# Pairing a minibinder with a β-strand of signal peptidase I

A strand that mixes arginines with aromatic residues poses a chemical problem: its backbone needs hydrogen-bond partners, its rings need cover, and its positive charges need accommodating, all within a small space. A 73-residue minibinder faced such a site on signal peptidase I from a Chloroflexota bacterium.

Target sequence: MSLFRSAAALVVGGSAFLFRSHFRVHGDSMSPGLRHGDLLHVIPRLWTPGRFERGAVVVAMSPVEDGSFWVKRVIGLPGEFVAFDYDGAVLIDDAPLPEPYRSGTSYEPVTPREQQRSTPWLCDDGYFLMGDNRDDSNDSRRYGPAPFHTIVGRVWFRWPSRRAALLRERAQ

Starting binder: MSEELKELFKKKFNIDAEMGEAIDPRNRRYPAFRYGNKVGYVDSKGVVRRYEMNDDGSYELIATYKDLDEFFA

Folding the sequences together gives this model.
Amino acid sequence: MSLFRSAAALVVGGSAFLFRSHFRVHGDSMSPGLRHGDLLHVIPRLWTPGRFERGAVVVAMSPVEDGSFWVKRVIGLPGEFVAFDYDGAVLIDDAPLPEPYRSGTSYEPVTPREQQRSTPWLCDDGYFLMGDNRDDSNDSRRYGPAPFHTIVGRVWFRWPSRRAALLRERAQ
Amino acid sequence: MSEELKELFKKKFNIDAEMGEAIDPRNRRYPAFRYGNKVGYVDSKGVVRRYEMNDDGSYELIATYKDLDEFFA
């Protein structure tokens, strides 16, 4: 838990470059756990020992557009095969992954809909990232695993937007 | 829990703290608070950790308290 205290050696080094550490959530790909308008504070990957754990929420560079970012959950770890059965359950090396954070059940296999399982993705040295809102997320199911160097860091703090919450309440 | 914590900040410190969540590496969520340039959270053992945010957006741990009673004492 005291990882930042252990990394106090960066203070001794005297050269701290500014990293973008705050990101505003746009859209609903991580709903309901993260909402549109939430402000996220991110621990840079360089301050996190080892690799990201399965289930961690990360901010990564978007593969779609230069200079943009997306927030997703780590589903597949380096060296693993990620596949989906026909009802949308995630299989890690052919074993079902429990996913209490998930909403929605759909996946979009590349091949015909009569398929029982998707063709596996090999994570190689990267991470398979998915939104929690499976029916409304553009993620590794389309673009493949994310290389480690494209991950900015792990979400540490979440600050809900009062304005966005009020607008949601009015819409009901 | 967050509403109770927000009320304690108002009652004990006269601060309208903003409530949120801290998320650990295993994606567990803990009550978090911020006011001014300070942030903190209460972990699974009830330990309160408080940080100050530097101008560069980094955080420095400034105090650890064994529980909320010590924090608000």
């Amino acid at each position: 838990m005291s990882l930042f205290r252990s990394a106090a050696a960066l203070v001794v080094g005297g050269s701290a470059f500014l990293f973008r550490s705050h990101f505003r959530v746009h859209g609903d790909s991580m709903s309901p756990g993260l909402r549109h308008g939430d402000l996220l504070h991110v621990i840079p990957r360089l301050w996190t020992p080892g690799r990201f754990e399965r289930g961690a929420v990360v901010v990564a560079m978007s593969p779609v557009e230069d200079g943009s970012f997306w927030v997703k959950r780590v589903i597949g770890l380096p060296g693993e095969f990620v596949a989906f059965d026909y009802d949308g359950a995630v299989l890690i090396d052919d074993a079902p992954l429990p996913e209490p954070y998930r909403s929605g059940t759909s996946y979009e296999p590349v091949t015909p809909r009569e398929q029982q399982r998707s063709t596996p993705w090999l994570c190689d040295d990267g991470y398979f990232l998915m939104g929690d809102n499976r029916d409304d997320s553009n993620d590794s199911r389309r673009y493949g695993p994310a290389p480690f160097h494209t991950i900015v860091g792990r979400v540490w703090f979440r600050w809900p937007s009062r304005r966005a919450a009020l607008l949601r309440e009015r819409a009901q | 829990m967050s509403e109770e914590l927000k009320e304690l900040f108002k009652k004990k410190f006269n601060i309208d703290a903003e409530m949120g969540e801290a998320i650990d590496p295993r994606n567990r969520r803990y009550p978090a608070f911020r006011y001014g340039n300070k942030v903190g959270y209460v972990d699974s053992k009830g330990v309160v950790r408080r940080y100050e945010m530097n101008d560069d957006g980094s955080y420095e741990l400034i105090a650890t308290y064994k529980d909320l009673d010590e924090f608000f004492a």

Every structure here was generated by a model, and every effect on binding was predicted from those structures, not measured.

At the start, the binder's first strand paired with the target's R154–R158 stretch, while its other strands lay against target W156, F157 and W159. Each round was compared with the baseline, the best design up to that point. Replacements always refer to the binder.

## The pairing strand and the sheet beside it

Round 1 tried G20W+I23F, and the modelled interaction became far weaker. Binder G20 had grazed target R158, W159 and P160, while I23 made backbone hydrogen bonds to R154 and W156. The variant had no reliable docked position. Added bulk may have obstructed strand pairing, though neither replacement was tested alone.

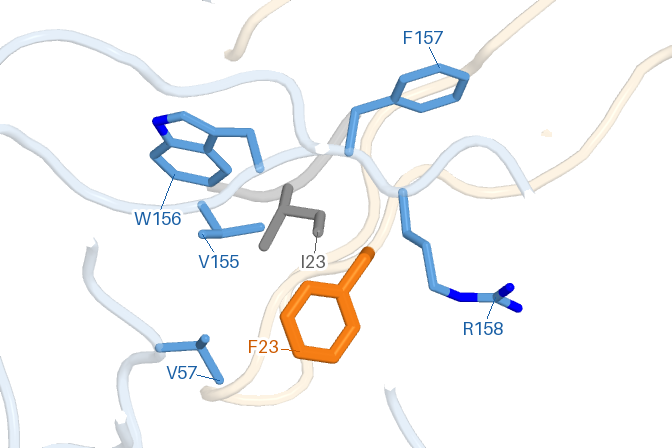
I23F beside target V155, W156 and F157, with the old side chain gray, the new one orange and target residues blue. Each close-up shows one of several predicted models, with close polar atoms joined by dashes; some don't hold up in repeat predictions, and the text doesn't count them.

In round 2, D56E+Y59H strengthened the modelled interaction and became the baseline. On the fifth strand, H59 kept tyrosine's packing on target W156 but left target H41, which binder M53 now touched. Loop residue 56, already brushing target F19, also reached W47. These small shifts did not clearly explain the gain.

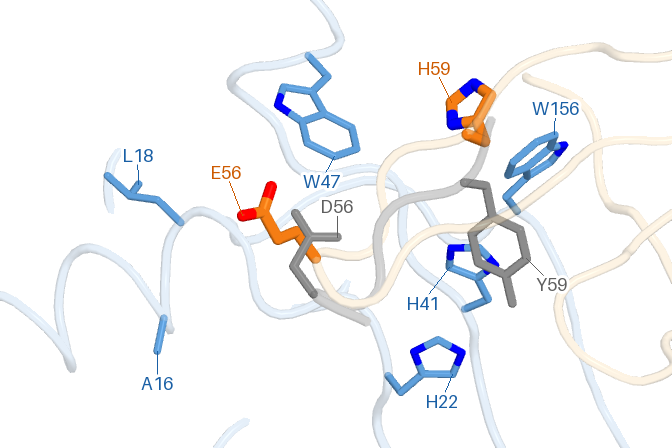
Y59H and D56E with target H41, W47 and W156.

E21I+A22I+R34L, in round 3, was predicted to be very harmful. Binder E21 had held target R158 through both a backbone hydrogen bond and a salt bridge, A22 had rested on F157, and R34 on W159. No convincing complex remained. Losing the acid was one plausible cause, and crowding at position 22 another.

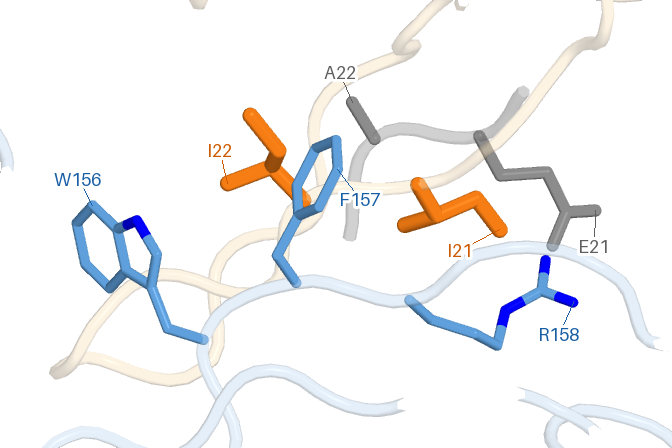
E21I and A22I beside target W156, F157 and R158.

Round 4's E21D+V39L weakened the modelled interaction. Aspartate kept both links to target R158, and leucine, on the third strand, covered F157 and W159 as valine had. The contacts left the decline unexplained.

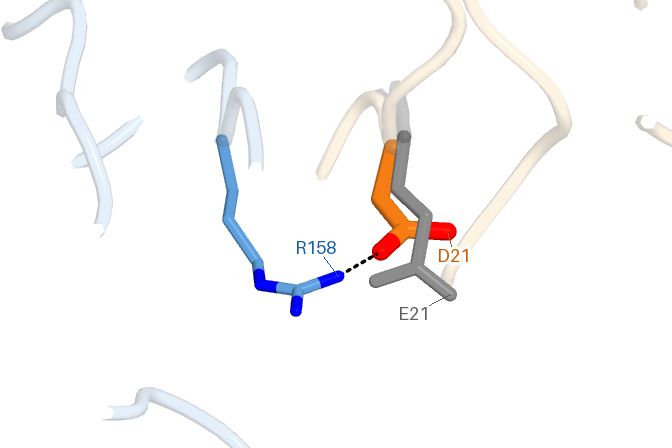
E21D beside target R158.

## The loop and the second strand

P25K+M53T was predicted to be harmless in round 5, but brought no gain, so the baseline stayed. Lysine packed on target R154 as proline had. Position 53 let go of target H41, while binder G57 and H59 picked it up and D24 gained a backbone hydrogen bond to target R154, perhaps in compensation.

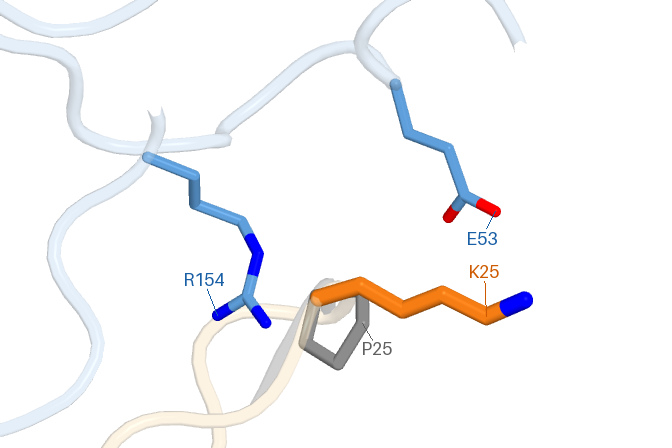
P25K with target E53 and R154.

With M19A+R29W in round 6, the modelled interaction got weaker. Position 19 remained peripheral. Binder R29 had hydrogen-bonded to the backbone of target G33, despite lying near the positive R73 and R158. Tryptophan removed that repulsion and packed on target L34 and R158, but gave up the bond. Binder I23 and P25 also lost their hold on target R154, and the new packing apparently did not make up the difference.

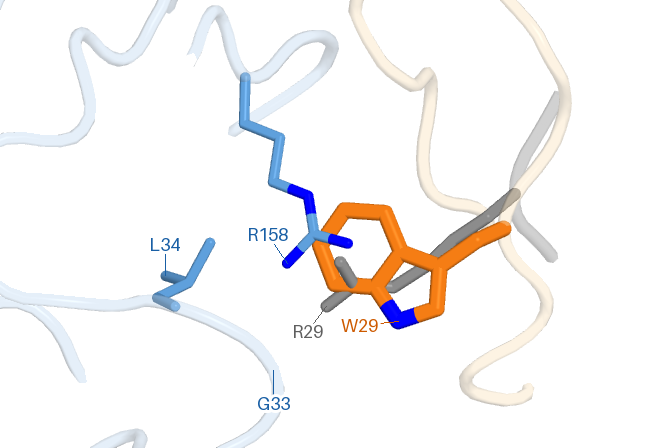
R29W among target G33, L34 and R158.

Round 7 combined E21M+I23V+E56T, which was predicted to be severely harmful. No dependable binding position emerged. Valine could in principle have made I23's backbone bonds, and E56 had only skimmed the target, but methionine could not form E21's salt bridge to target R158. That made position 21 the leading suspect.

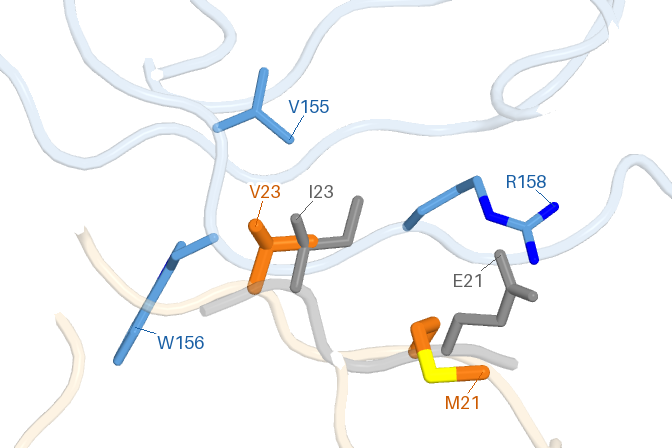
I23V and E21M beside target V155, W156 and R158.

The modelled interaction was much weaker with round 8's R34M+M53I+E56D. Binder R34 had packed on target W159 and M53 on H41, while position 56 simply reverted to its starting residue. The variant did not dock convincingly, for reasons these modest contacts did not reveal.

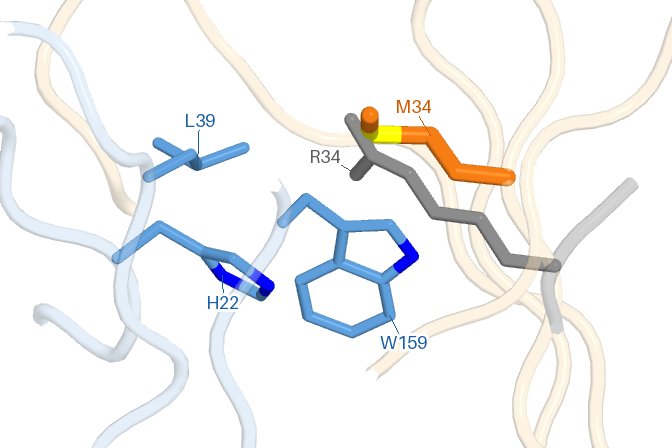
R34M with target H22, L39 and W159.

Round 9, N27G+R34M, was predicted to be helpful and gave a new baseline. Methionine kept the packing on target W159, so it was not enough by itself to explain round 8. Glycine surrendered asparagine's hydrogen bond to target R73 and lay lightly against G55 and A56. Nearby, binder D24 gained a backbone bond to target R154 and R26 packed on E53, although M53 and S58 lost contacts. Glycine's flexibility may have let the loop settle.

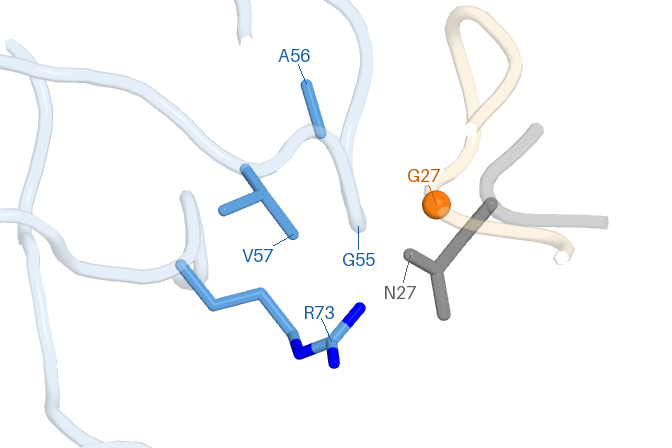
N27G beside target G55, A56 and R73.

## The aromatic patch

In round 10, A22S+M34R+H59Y made the modelled interaction stronger, and all three replacements were carried forward. Serine kept alanine's contact with target F157 and added a hydrogen bond to the W156 backbone, a natural job for a small hydroxyl. The other two restored starting residues: R34 still lay on target W159, and Y59 packed on W156 but lost the hydrogen bond and packing that histidine had by then with H41. Serine's bond was a plausible, unisolated source of the gain.

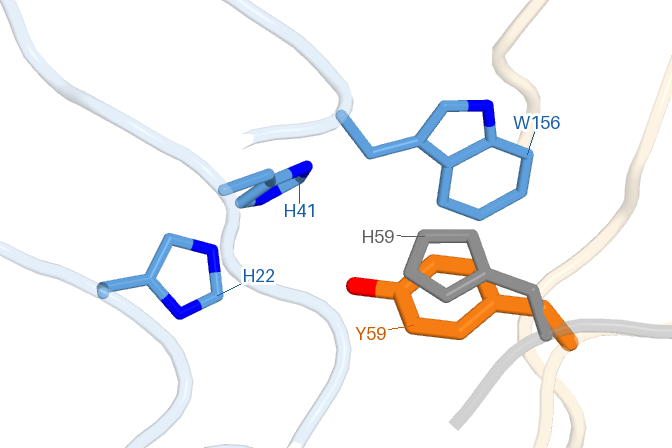
H59Y with target H22, H41 and W156.

R34E+Y51W was predicted to be harmful in round 11. Position 34 still touched target W159, and position 51, on the fourth strand, still touched W156. Glutamate may suit an electron-rich indole face less well than arginine or methionine, but the contacts did not settle which replacement mattered.

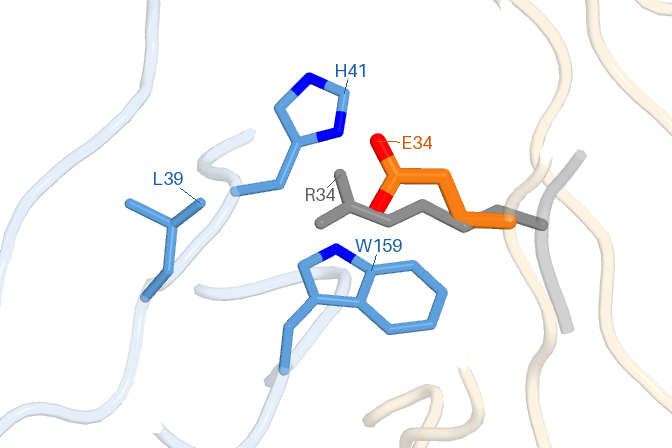
R34E with target L39, H41 and W159.

## Along the strand edge and its flanking loops

Round 12 introduced G20W+G27Q, and the modelled interaction weakened sharply. In the baseline, binder G27 made a backbone hydrogen bond with target G55, and G20 sat close to R158–P160. The variant found no credible placement. Both designs containing G20W had now fared this way, suggesting limited room there, although glutamine could also have disturbed the loop.

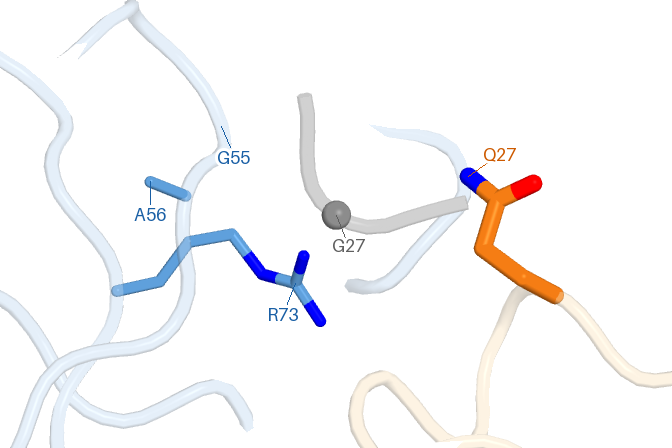
G27Q near target G55, A56 and R73, with the variant laid onto the earlier design's pose.

R26S+D55T left the modelled interaction about the same in round 13 and was not kept. Serine exchanged arginine's salt bridge and packing with target E53 for a hydrogen bond, and binder G27 lost its bond to target G55. Binder position 55 had no lasting contact either way. The salt bridge appeared replaceable.

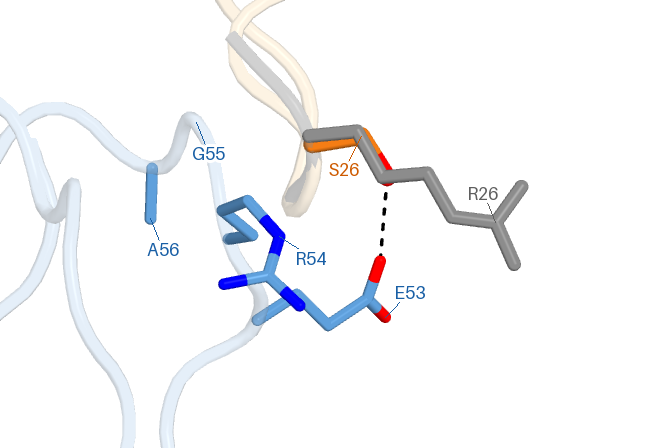
R26S beside target E53, R54, G55 and A56.

For round 14's E21L+D24R+E56R, the predicted harm was large, with no trustworthy complex. Binder E56 had made no lasting contact, but E21 had paired with target R158 and D24 had a backbone bond to R154. Removing three acids and adding two arginines probably made a poor match for this positive strand.

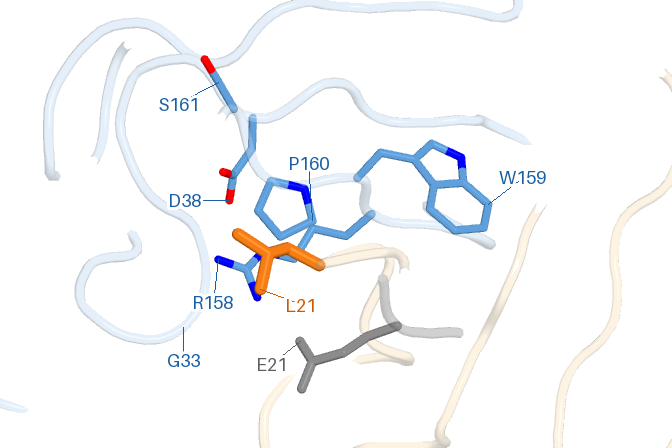
E21L near target R158, W159 and P160, with the variant laid onto the earlier design's pose.

D24W+G57T weakened the modelled interaction in round 15. Tryptophan packed on target W156 in place of the backbone bond to R154, and threonine reached target F19 and W47, where glycine had no steady contact. Binder P25 moved from target R154 to E53 and A56, and G27 lost its bond to G55. The extra packing seemed to come at the cost of the loop's fit.

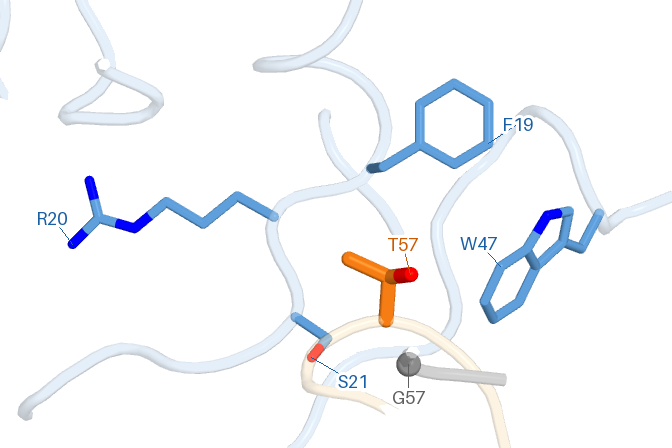
G57T near target F19 and W47, with the old binder laid onto the new pose.

Round 16 tested E21N+F33Y+E56F, predicted to be strongly harmful. Binder F33 had only grazed target W159, and E56 had no steady partner, yet the variant could not be placed with confidence. Asparagine is polar but uncharged, which suggested that polarity alone could not replace E21's attraction to target R158.

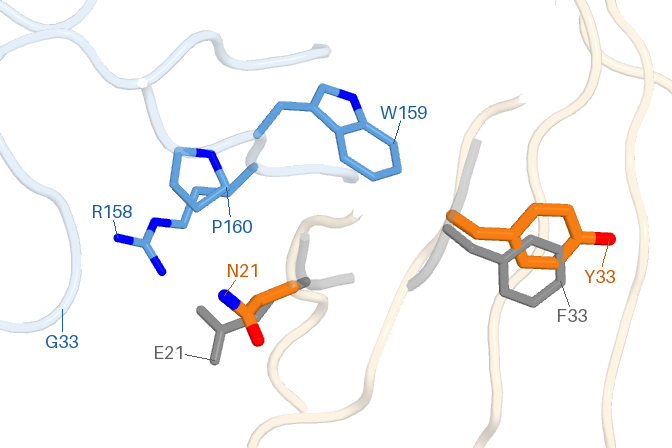
E21N and F33Y near target R158 and W159, with the variant laid onto the earlier design's pose.

In round 17, E21D+R34V gave a weaker modelled interaction. Aspartate retained both links to target R158 and also packed against it, while valine touched target W159 and L167. Binder S22, however, lost its bond to the target W156 backbone. The shorter acid may have shifted the strand, though E21D was never tested alone.

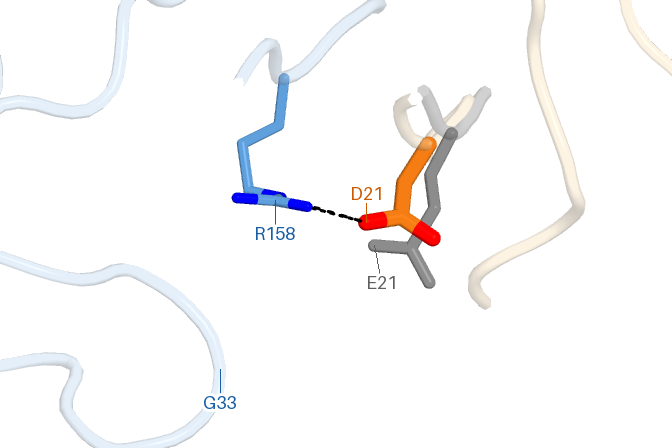
E21D with target G33 and R158.

## The whole interface

The best design came from round 10. Its modelled interaction was confidently placed and far stronger than the starting one, with net replacements A22S+N27G+D56E.

Final binder: MSEELKELFKKKFNIDAEMGESIDPRGRRYPAFRYGNKVGYVDSKGVVRRYEMNDEGSYELIATYKDLDEFFA

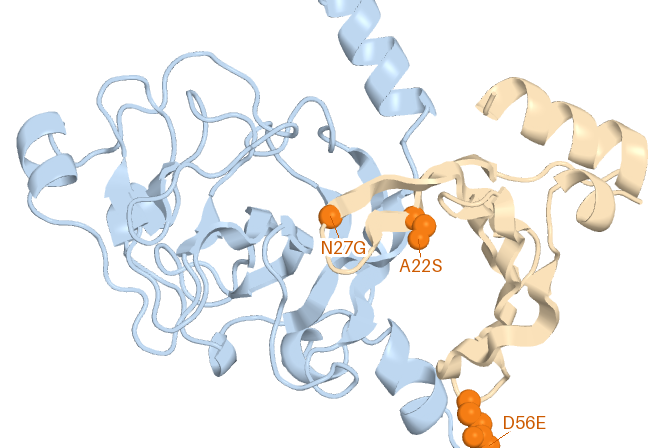
The final complex, with the target pale blue, the binder pale orange and side chains that differ from the start as orange spheres.

The predictions favored a binder whose residues 21–24 pair with target R154–R158. Position 21 did best as glutamate facing target R158. Designs with aspartate docked but were predicted to be weaker, and none with a neutral residue there docked convincingly, always in company with other replacements. The favored strand continued with a small hydroxyl at 22, isoleucine at 23 against target V57 and V155, and aspartate at 24. Beyond it, glycine at 27 approached the target G55 backbone, and R29 bonded to target G33.

For the aromatic patch, the predictions favored binder A32, V39 and Y41 over target F157, arginine or methionine at 34 against W159, and tyrosines at 51 and 59 on W156. Positions 25 and 26 appeared more forgiving. The changes to avoid were removing the charge at 21, putting tryptophan at 20, and trading backbone hydrogen bonds for bulky packing at 24 or 29.